Interviewer: The target is 7,8-dihydroneopterin aldolase from Pasteurellaceae: MTDKVFIHELTAFASIGAYEWEHTIKQRLVFNIEMAWDFSRTVADDDVQYCLNYAEVSQKILDFVENTPFKLVETVAYRVAELLQHEFGVKSLRIELHKPKAVAQSSSVGVIVER

The starting binder is a nanobody: QLQLVESGGGLVQPGGSLRLSCEASGFVSSIYRIGWYRQAPGKQRELVAFIYSWGGRNYADSVKGRFTISRDNAKNTVYLQMNSLRPEDTAIYYCAADVIEDDYARLYWGKGTPVTVSS

The predicted pose of the binder on its target:
């Protein structure tokens, strides 16, 4: 296993469903994200320029997810994976996207996307 | 109850500037993000800009570099500075806020302030 940067329980409020135009109610979505990253250059000189900036990553995901309507959570997860690969150069990643309390008998349901 | 009151709309020439204000009152401490949508005749409402409770900002591509959102916490007021206005910016501008309620957020709207950009 390669070294990874992770973001745990990143929360967004998103428009999900059949309607194009929203809506007084937005759904909570929760992301658990692992991103492969080579730490060797970062730790050699304790140099931030070689870091994956998880604050910037988090903000980009939030901006995208909260400002785009979606019909399917699968699409959300796919598009976030593409965003991470293209804008941050992440080669390998895992996204676990949760929709809390979407089924009354379950704490959450969701999707996993791997690259 | 959250109340949002817009002001600052009007008629302006292309290339001109306007500053919109949105004063929030009521349950302001629960606001997750606040900002602006706009709706031109015959079109759907579209996002313009937001500021999050922690200070993060977001802009629609069509207004980046021309519009600036800012906040005065002492007055519970959000501003939209609109520069280099174009006829395509003509719309009713709505203040909107998302308020967190447990597992979802509820969207509140102001009544809108019209902006007309014409030569």
């Amino acid at each position: 296993m390669t070294d990874k940067v992770f973001i745990h329980e990143l929360t967004a409020f998103a428009s999900i469903g059949a309607y194009e135009w929203e809506h007084t109610i937005k759904q909570r979505l929760v992301f658990n994200i692992e991103m492969a990253w080579d730490f060797s250059r970062t730790v050699a000189d304790d140099d931030v320029q070689y870091c994956l900036n998880y604050a910037e990553v988090s903000q980009k995901i939030l901006d995208f997810v909260e400002n785009t309507p979606f019909k399917l959570v699968e699409t959300v997860a796919y598009r976030v994976a593409e965003l991470l690969q293209h804008e941050f150069g992440v080669k390998s990643l895992r996204i676990e996207l949760h929709k809390p309390k979407a089924v009354a008998q379950s704490s959450s349901v969701g999707v996993i996307v791997e690259r | 109850q959250l109340q949002l009151v817009e002001s600052g709309g009007g008629l302006v020439q292309p290339g001109g500037s306007l500053r919109l204000s949105c004063e929030a009152s009521g349950f302001v401490s629960s606001i997750y993000r606040i900002g602006w949508y706009r709706q031109a005749p015959g079109k759907q409402r579209e996002l313009v800009a937001f500021i999050y409770s922690w200070g993060g900002r977001n802009y629609a591509d069509s207004v980046k570099g021309r519009f600036t959102i800012s906040r005065d916490n002492a007055k519970n007021t959000v501003y939209l500075q609109m520069n280099s206005l174009r006829p395509e910016d003509t719309a009713i501008y709505y203040c909107a806020a998302d308020v967190i309620e447990d597992d979802y957020a509820r969207l509140y709207w102001g009544k809108g302030t019209p902006v007309t950009v014409s030569s």

Numbering each chain sequentially, without an antibody scheme, where do they meet?

Designer: The binder's CDR3 loop runs along target residues Thr24 to Arg28, pairing backbone to backbone, and covers target Phe13. CDR1 and CDR2 face a target helix spanning Gln59 to Asn67. Every structure and binding effect here is computed, not measured. Each mutant is compared with the incumbent, the best design so far.

Interviewer: Hypothetically, would Leu107Val make binding worse or better?

Designer: Neither, as predicted. Valine keeps this CDR3 position's backbone hydrogen bond and packing with target Thr24, and also touches target Lys26. A smaller hydrophobic residue seems sufficient, but leucine stays.

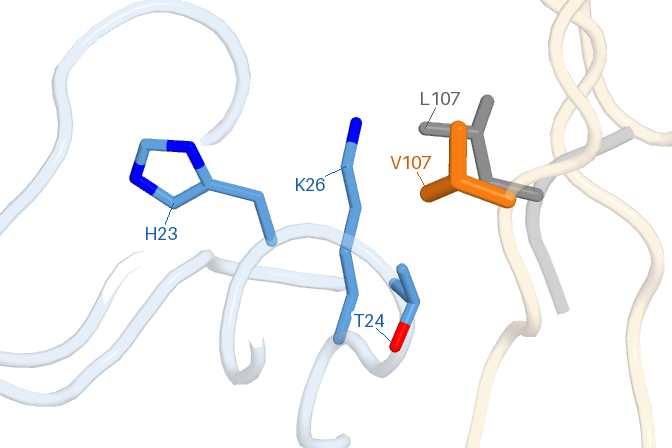
Leu107Val, with the old side chain gray, the new one orange, and target His23, Thr24 and Lys26 blue. The close-ups each come from a single predicted structure, whose polar contacts are dashed; the text counts only contacts that most of the models share.

Interviewer: Would Ile100Asn strengthen the grip?

Designer: No, predicted binding stays roughly level. Isoleucine in CDR3 rests on target Phe13, whereas asparagine hydrogen-bonds to target Glu82 and His86 in a different pose. The tie therefore doesn't show that asparagine suits the original site.

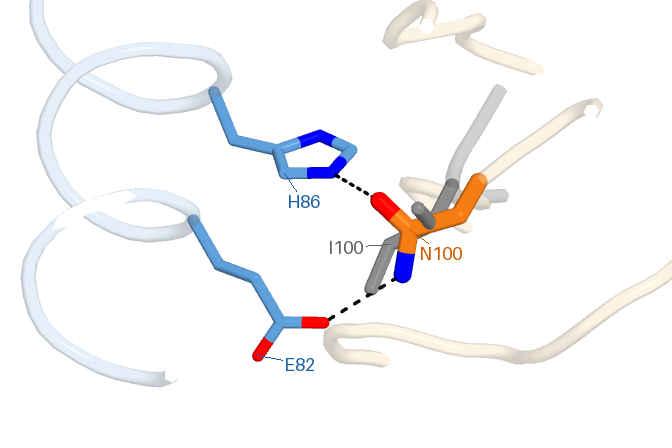
Ile100Asn by target Glu82 and His86, with the old binder laid onto the new pose.

Interviewer: Does the Trp54Ile mutant hold on as well as before?

Designer: No, it is predicted to hold less well. The CDR2 tryptophan lies against target Leu62, and the mutant has no reliable placement. Isoleucine may cover too little of the helix.

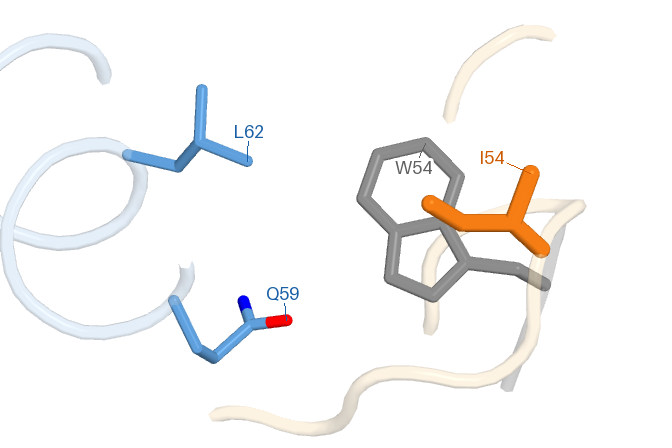
Trp54Ile near target Gln59 and Leu62.

Interviewer: Is the binder improved by Ala105Val?

Designer: It appears not; computed binding worsens sharply. This CDR3 alanine touches target Phe13 while its backbone pairs with target Lys26. The mutant's pose is uncertain, but a branched side chain probably crowds that pairing.

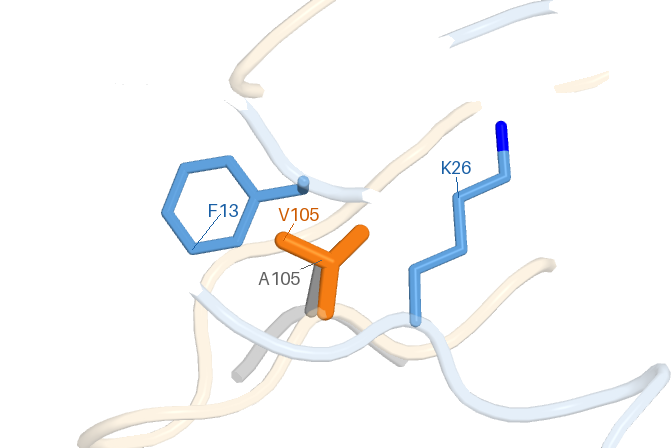
Ala105Val beside target Phe13 and Lys26.

Interviewer: Would Arg57Pro make binding worse or better?

Designer: Worse, by prediction, with no dependable pose. This CDR2 arginine has no steady target contact, so contacts don't explain the loss. Proline may distort the loop's backbone.

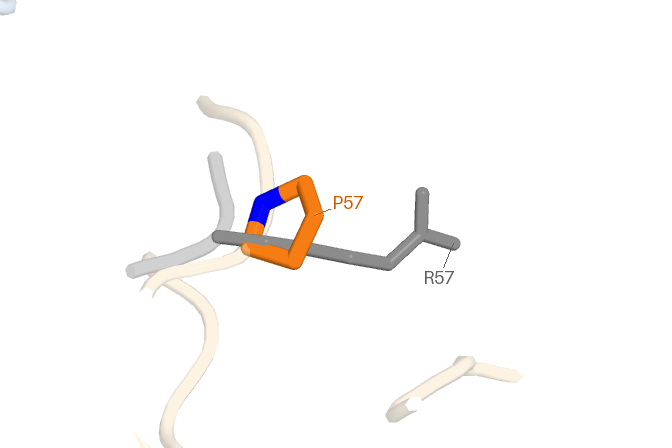
Arg57Pro, with no target residue close enough to draw.

Interviewer: Would Ile100Ala tighten the grip?

Designer: No, the modelled grip weakens, and the pose becomes uncertain. Alanine is probably too short to replace isoleucine against target Phe13, and it cannot make the side-chain hydrogen bonds asparagine finds elsewhere.

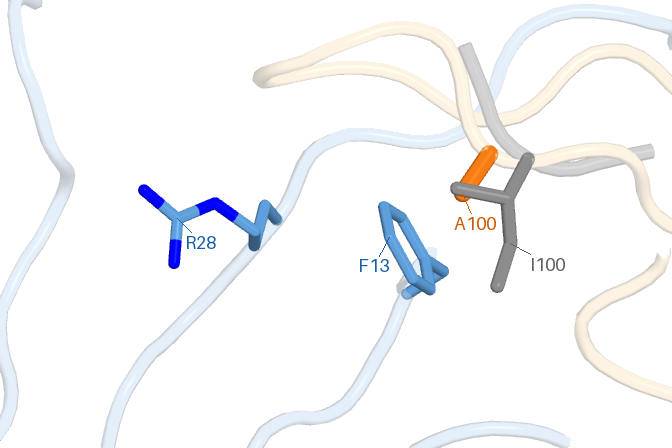
Ile100Ala near target Phe13 and Arg28.

Interviewer: Does Tyr104Leu preserve the binder's hold?

Designer: No, the expected hold is far weaker. The CDR3 tyrosine sits against target Ile25, and the mutant cannot be placed confidently. Hydrophobicity alone seems insufficient, so the ring's shape or its hydroxyl may matter.

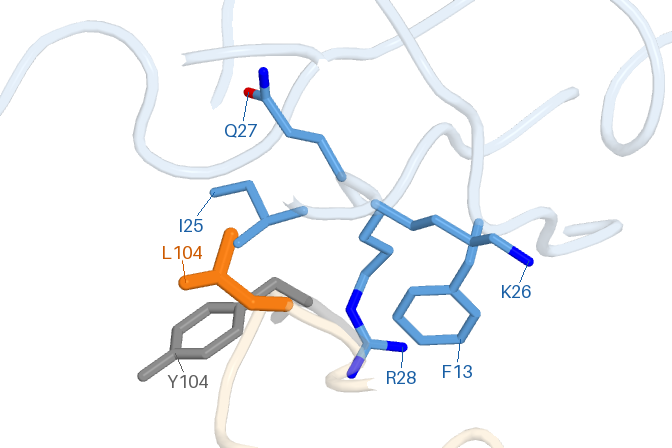
Tyr104Leu among target Phe13, Ile25, Lys26, Gln27 and Arg28.

Interviewer: Is Arg57His an improvement?

Designer: Apparently not; predicted binding hardly changes. Histidine only grazes target Gln59 and Asp63, where arginine has no lasting contact. That suggests the earlier penalty comes from proline itself.

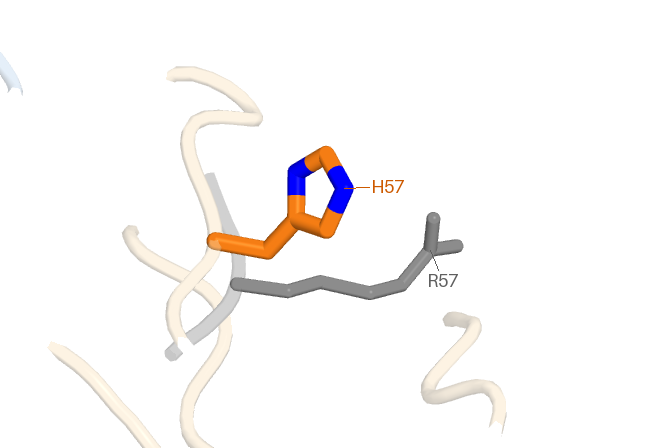
Arg57His, with no target residue near enough to show.

Interviewer: Hypothetically, is binding worse or better with Leu107Asn?

Designer: Worse, the prediction says. Leucine packs and pairs backbones with target Thr24, while asparagine yields no trustworthy pose. Since valine is tolerated, this position seems to prefer a nonpolar side chain.

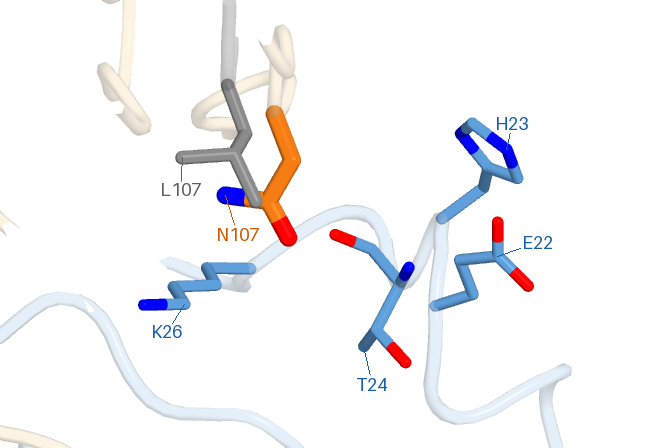
Leu107Asn near target Glu22, His23, Thr24 and Lys26.

Interviewer: Would Tyr52Asp strengthen the grip?

Designer: No, it greatly weakens the computed grip, leaving the pose unresolved. The CDR2 tyrosine touches target Leu62 and hydrogen-bonds to target Glu66. Aspartate removes the ring and probably brings negative charge too near the target's Asp63 and Glu66.

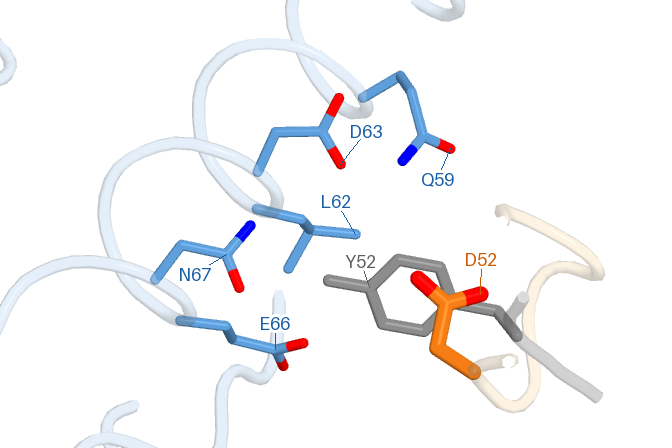
Tyr52Asp facing target Gln59, Leu62, Asp63, Glu66 and Asn67.

Interviewer: Does the Tyr32Arg mutant hold on as well?

Designer: Yes, and even better by prediction, so it replaces the start as incumbent. The CDR1 tyrosine touches target Phe13 and Glu66, hydrogen-bonding to the latter. Arginine keeps the Phe13 contact, forms a salt bridge with Glu66 and hydrogen-bonds to the backbone of target Thr11. Complementary charge and the added bond plausibly explain the gain.

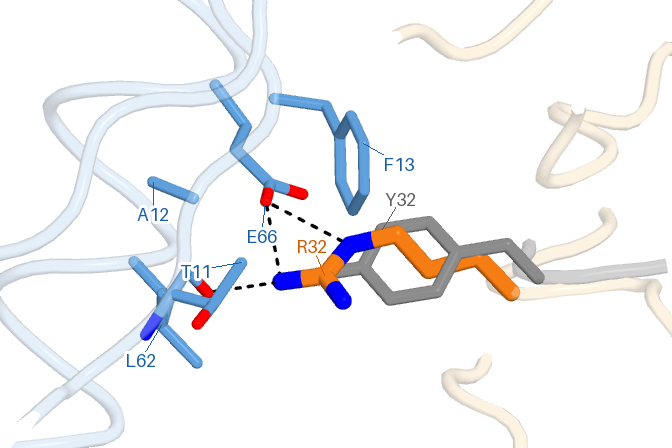
Tyr32Arg among target Thr11, Ala12, Phe13, Leu62 and Glu66.

Interviewer: Is that incumbent improved by Gly56Ile?

Designer: It appears so; predicted binding improves, and the mutation is carried forward with Tyr32Arg. Glycine in CDR2 scarcely reaches target Gln59, whereas isoleucine packs against it, probably filling spare space. Nearby, binder Tyr52 gains a hydrogen bond to target Asp63 but stops packing against target Glu66, and binder Asn58 loses its packing with Asp63.

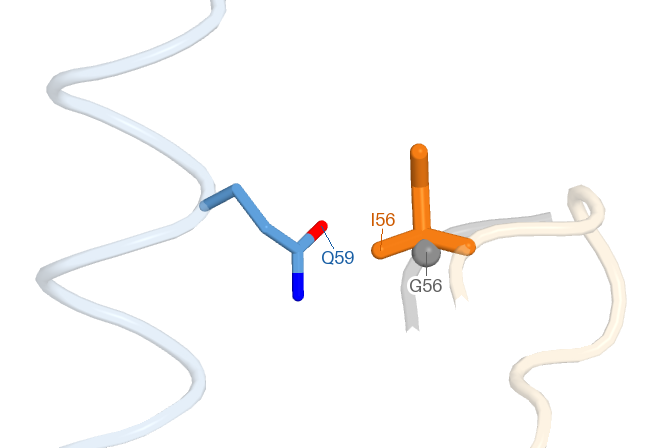
Gly56Ile beside target Gln59.

Interviewer: Would Arg32Leu make binding worse or better?

Designer: Far worse, as modelled, and no clear pose emerges. Leucine cannot reproduce arginine's bonds to target Thr11 and Glu66. Both tyrosine and arginine bond to that glutamate, suggesting a need for a polar tip.

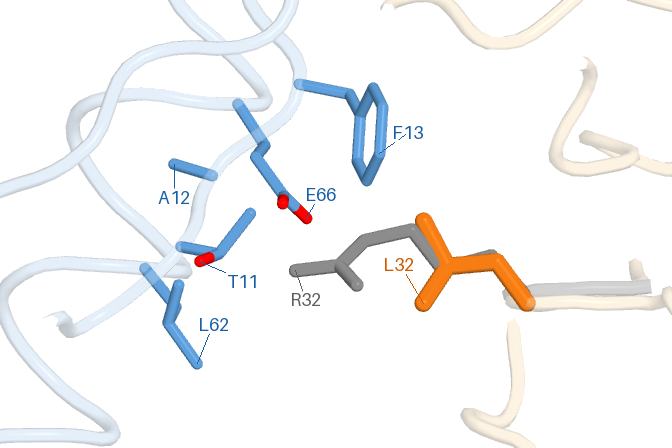
Arg32Leu among target Thr11, Ala12, Phe13, Leu62 and Glu66.

Interviewer: Would Ala105Tyr give a firmer grip?

Designer: No, the predicted grip is much weaker, without a settled pose. As with valine, there seems to be no room for extra bulk where alanine meets target Phe13 and Lys26.

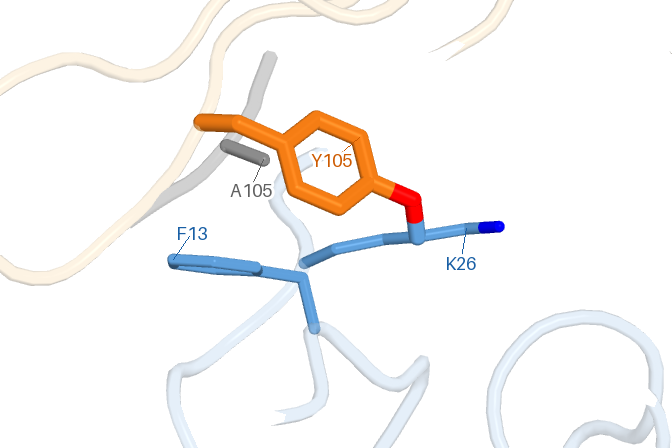
Ala105Tyr beside target Phe13 and Lys26.

Interviewer: Does the Asp103Asn mutant hold on as well as the incumbent?

Designer: Yes, it is expected to hold about as well. The CDR3 aspartate forms salt bridges with target Arg28 and Lys101. Asparagine loses these but keeps the backbone pairing with Arg28, and hydrogen-bonds to that residue and the backbone of target Pro100. The charge seems dispensable, though aspartate stays.

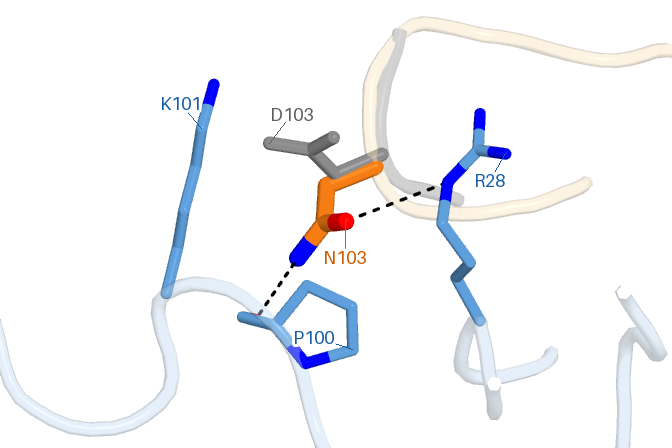
Asp103Asn near target Arg28, Pro100 and Lys101.

Interviewer: Is the binder improved by Asp98Tyr?

Designer: It appears so; computed binding improves, making this the incumbent. The CDR3 aspartate forms a salt bridge with target Lys26. Tyrosine gives that up but still lies against the lysine, while touching target His23 and hydrogen-bonding to its backbone. Elsewhere, binder Arg33 loses a hydrogen bond to target Glu66's backbone, and binder Tyr52 its packing with target Gln59. The broader contact seems to outweigh these losses.

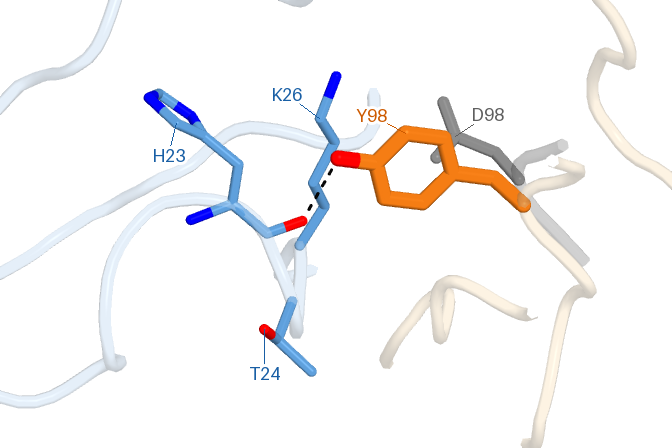
Asp98Tyr beside target His23, Thr24 and Lys26.

Interviewer: Hypothetically, would Arg32Lys make binding worse or better?

Designer: Far worse in the prediction, with no convincing pose. Lysine keeps the positive charge, so charge alone seems inadequate. Arginine's flat, forked tip may engage target Thr11 and Glu66 together beside Phe13, in a way lysine's amine cannot.

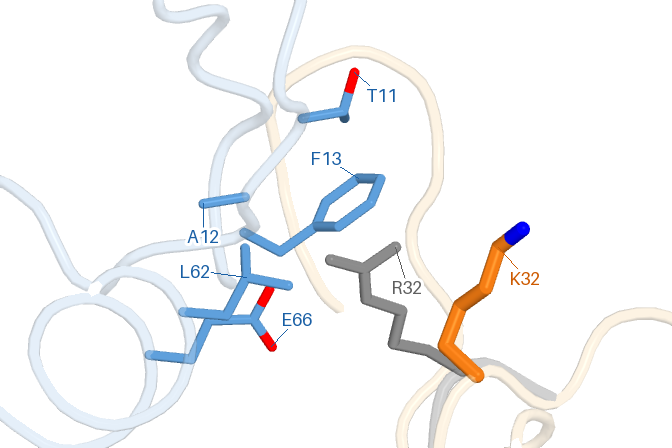
Arg32Lys laid onto the earlier design's pose, with target Thr11, Ala12, Phe13, Leu62 and Glu66.

Interviewer: Which design ranks best overall?

Designer: Tyr32Arg + Gly56Ile + Asp98Tyr, which has a confidently modelled interface and is predicted to bind far better than the start: QLQLVESGGGLVQPGGSLRLSCEASGFVSSIRRIGWYRQAPGKQRELVAFIYSWGIRNYADSVKGRFTISRDNAKNTVYLQMNSLRPEDTAIYYCAAYVIEDDYARLYWGKGTPVTVSS

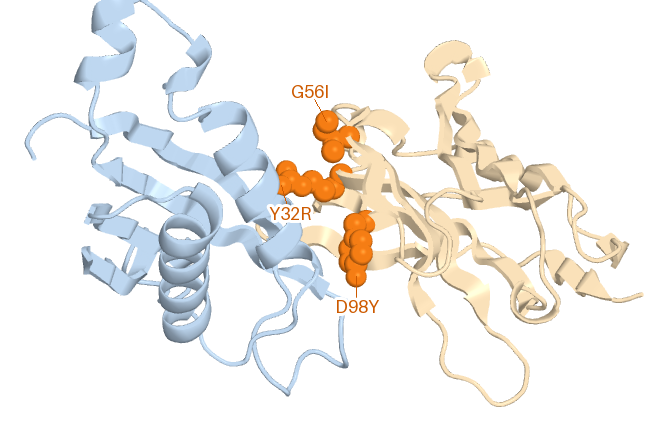
The whole final complex, with the target pale blue, the binder pale orange and the side chains changed by Tyr32Arg + Gly56Ile + Asp98Tyr as orange spheres.

Interviewer: What does this target want from a binder?

Designer: The predictions favor a CDR3 whose backbone pairs with target Thr24, Lys26 and Arg28. On the binder, that goes with tiny Ala105, aromatic Tyr104, Ile100 against target Phe13, leucine or valine at 107, and Tyr98 reaching target His23. Position 103 accepts aspartate or asparagine.

Toward the helix, they favor binder Arg32 linking target Thr11 and Glu66, the binder's aromatic Tyr52 and Trp54, and its Ile56 against target Gln59.

They disfavor bulk at binder position 105, leucine at 104, alanine at 100, asparagine at 107, aspartate at 52, isoleucine at 54, proline at 57, and swapping Arg32 for leucine or even lysine.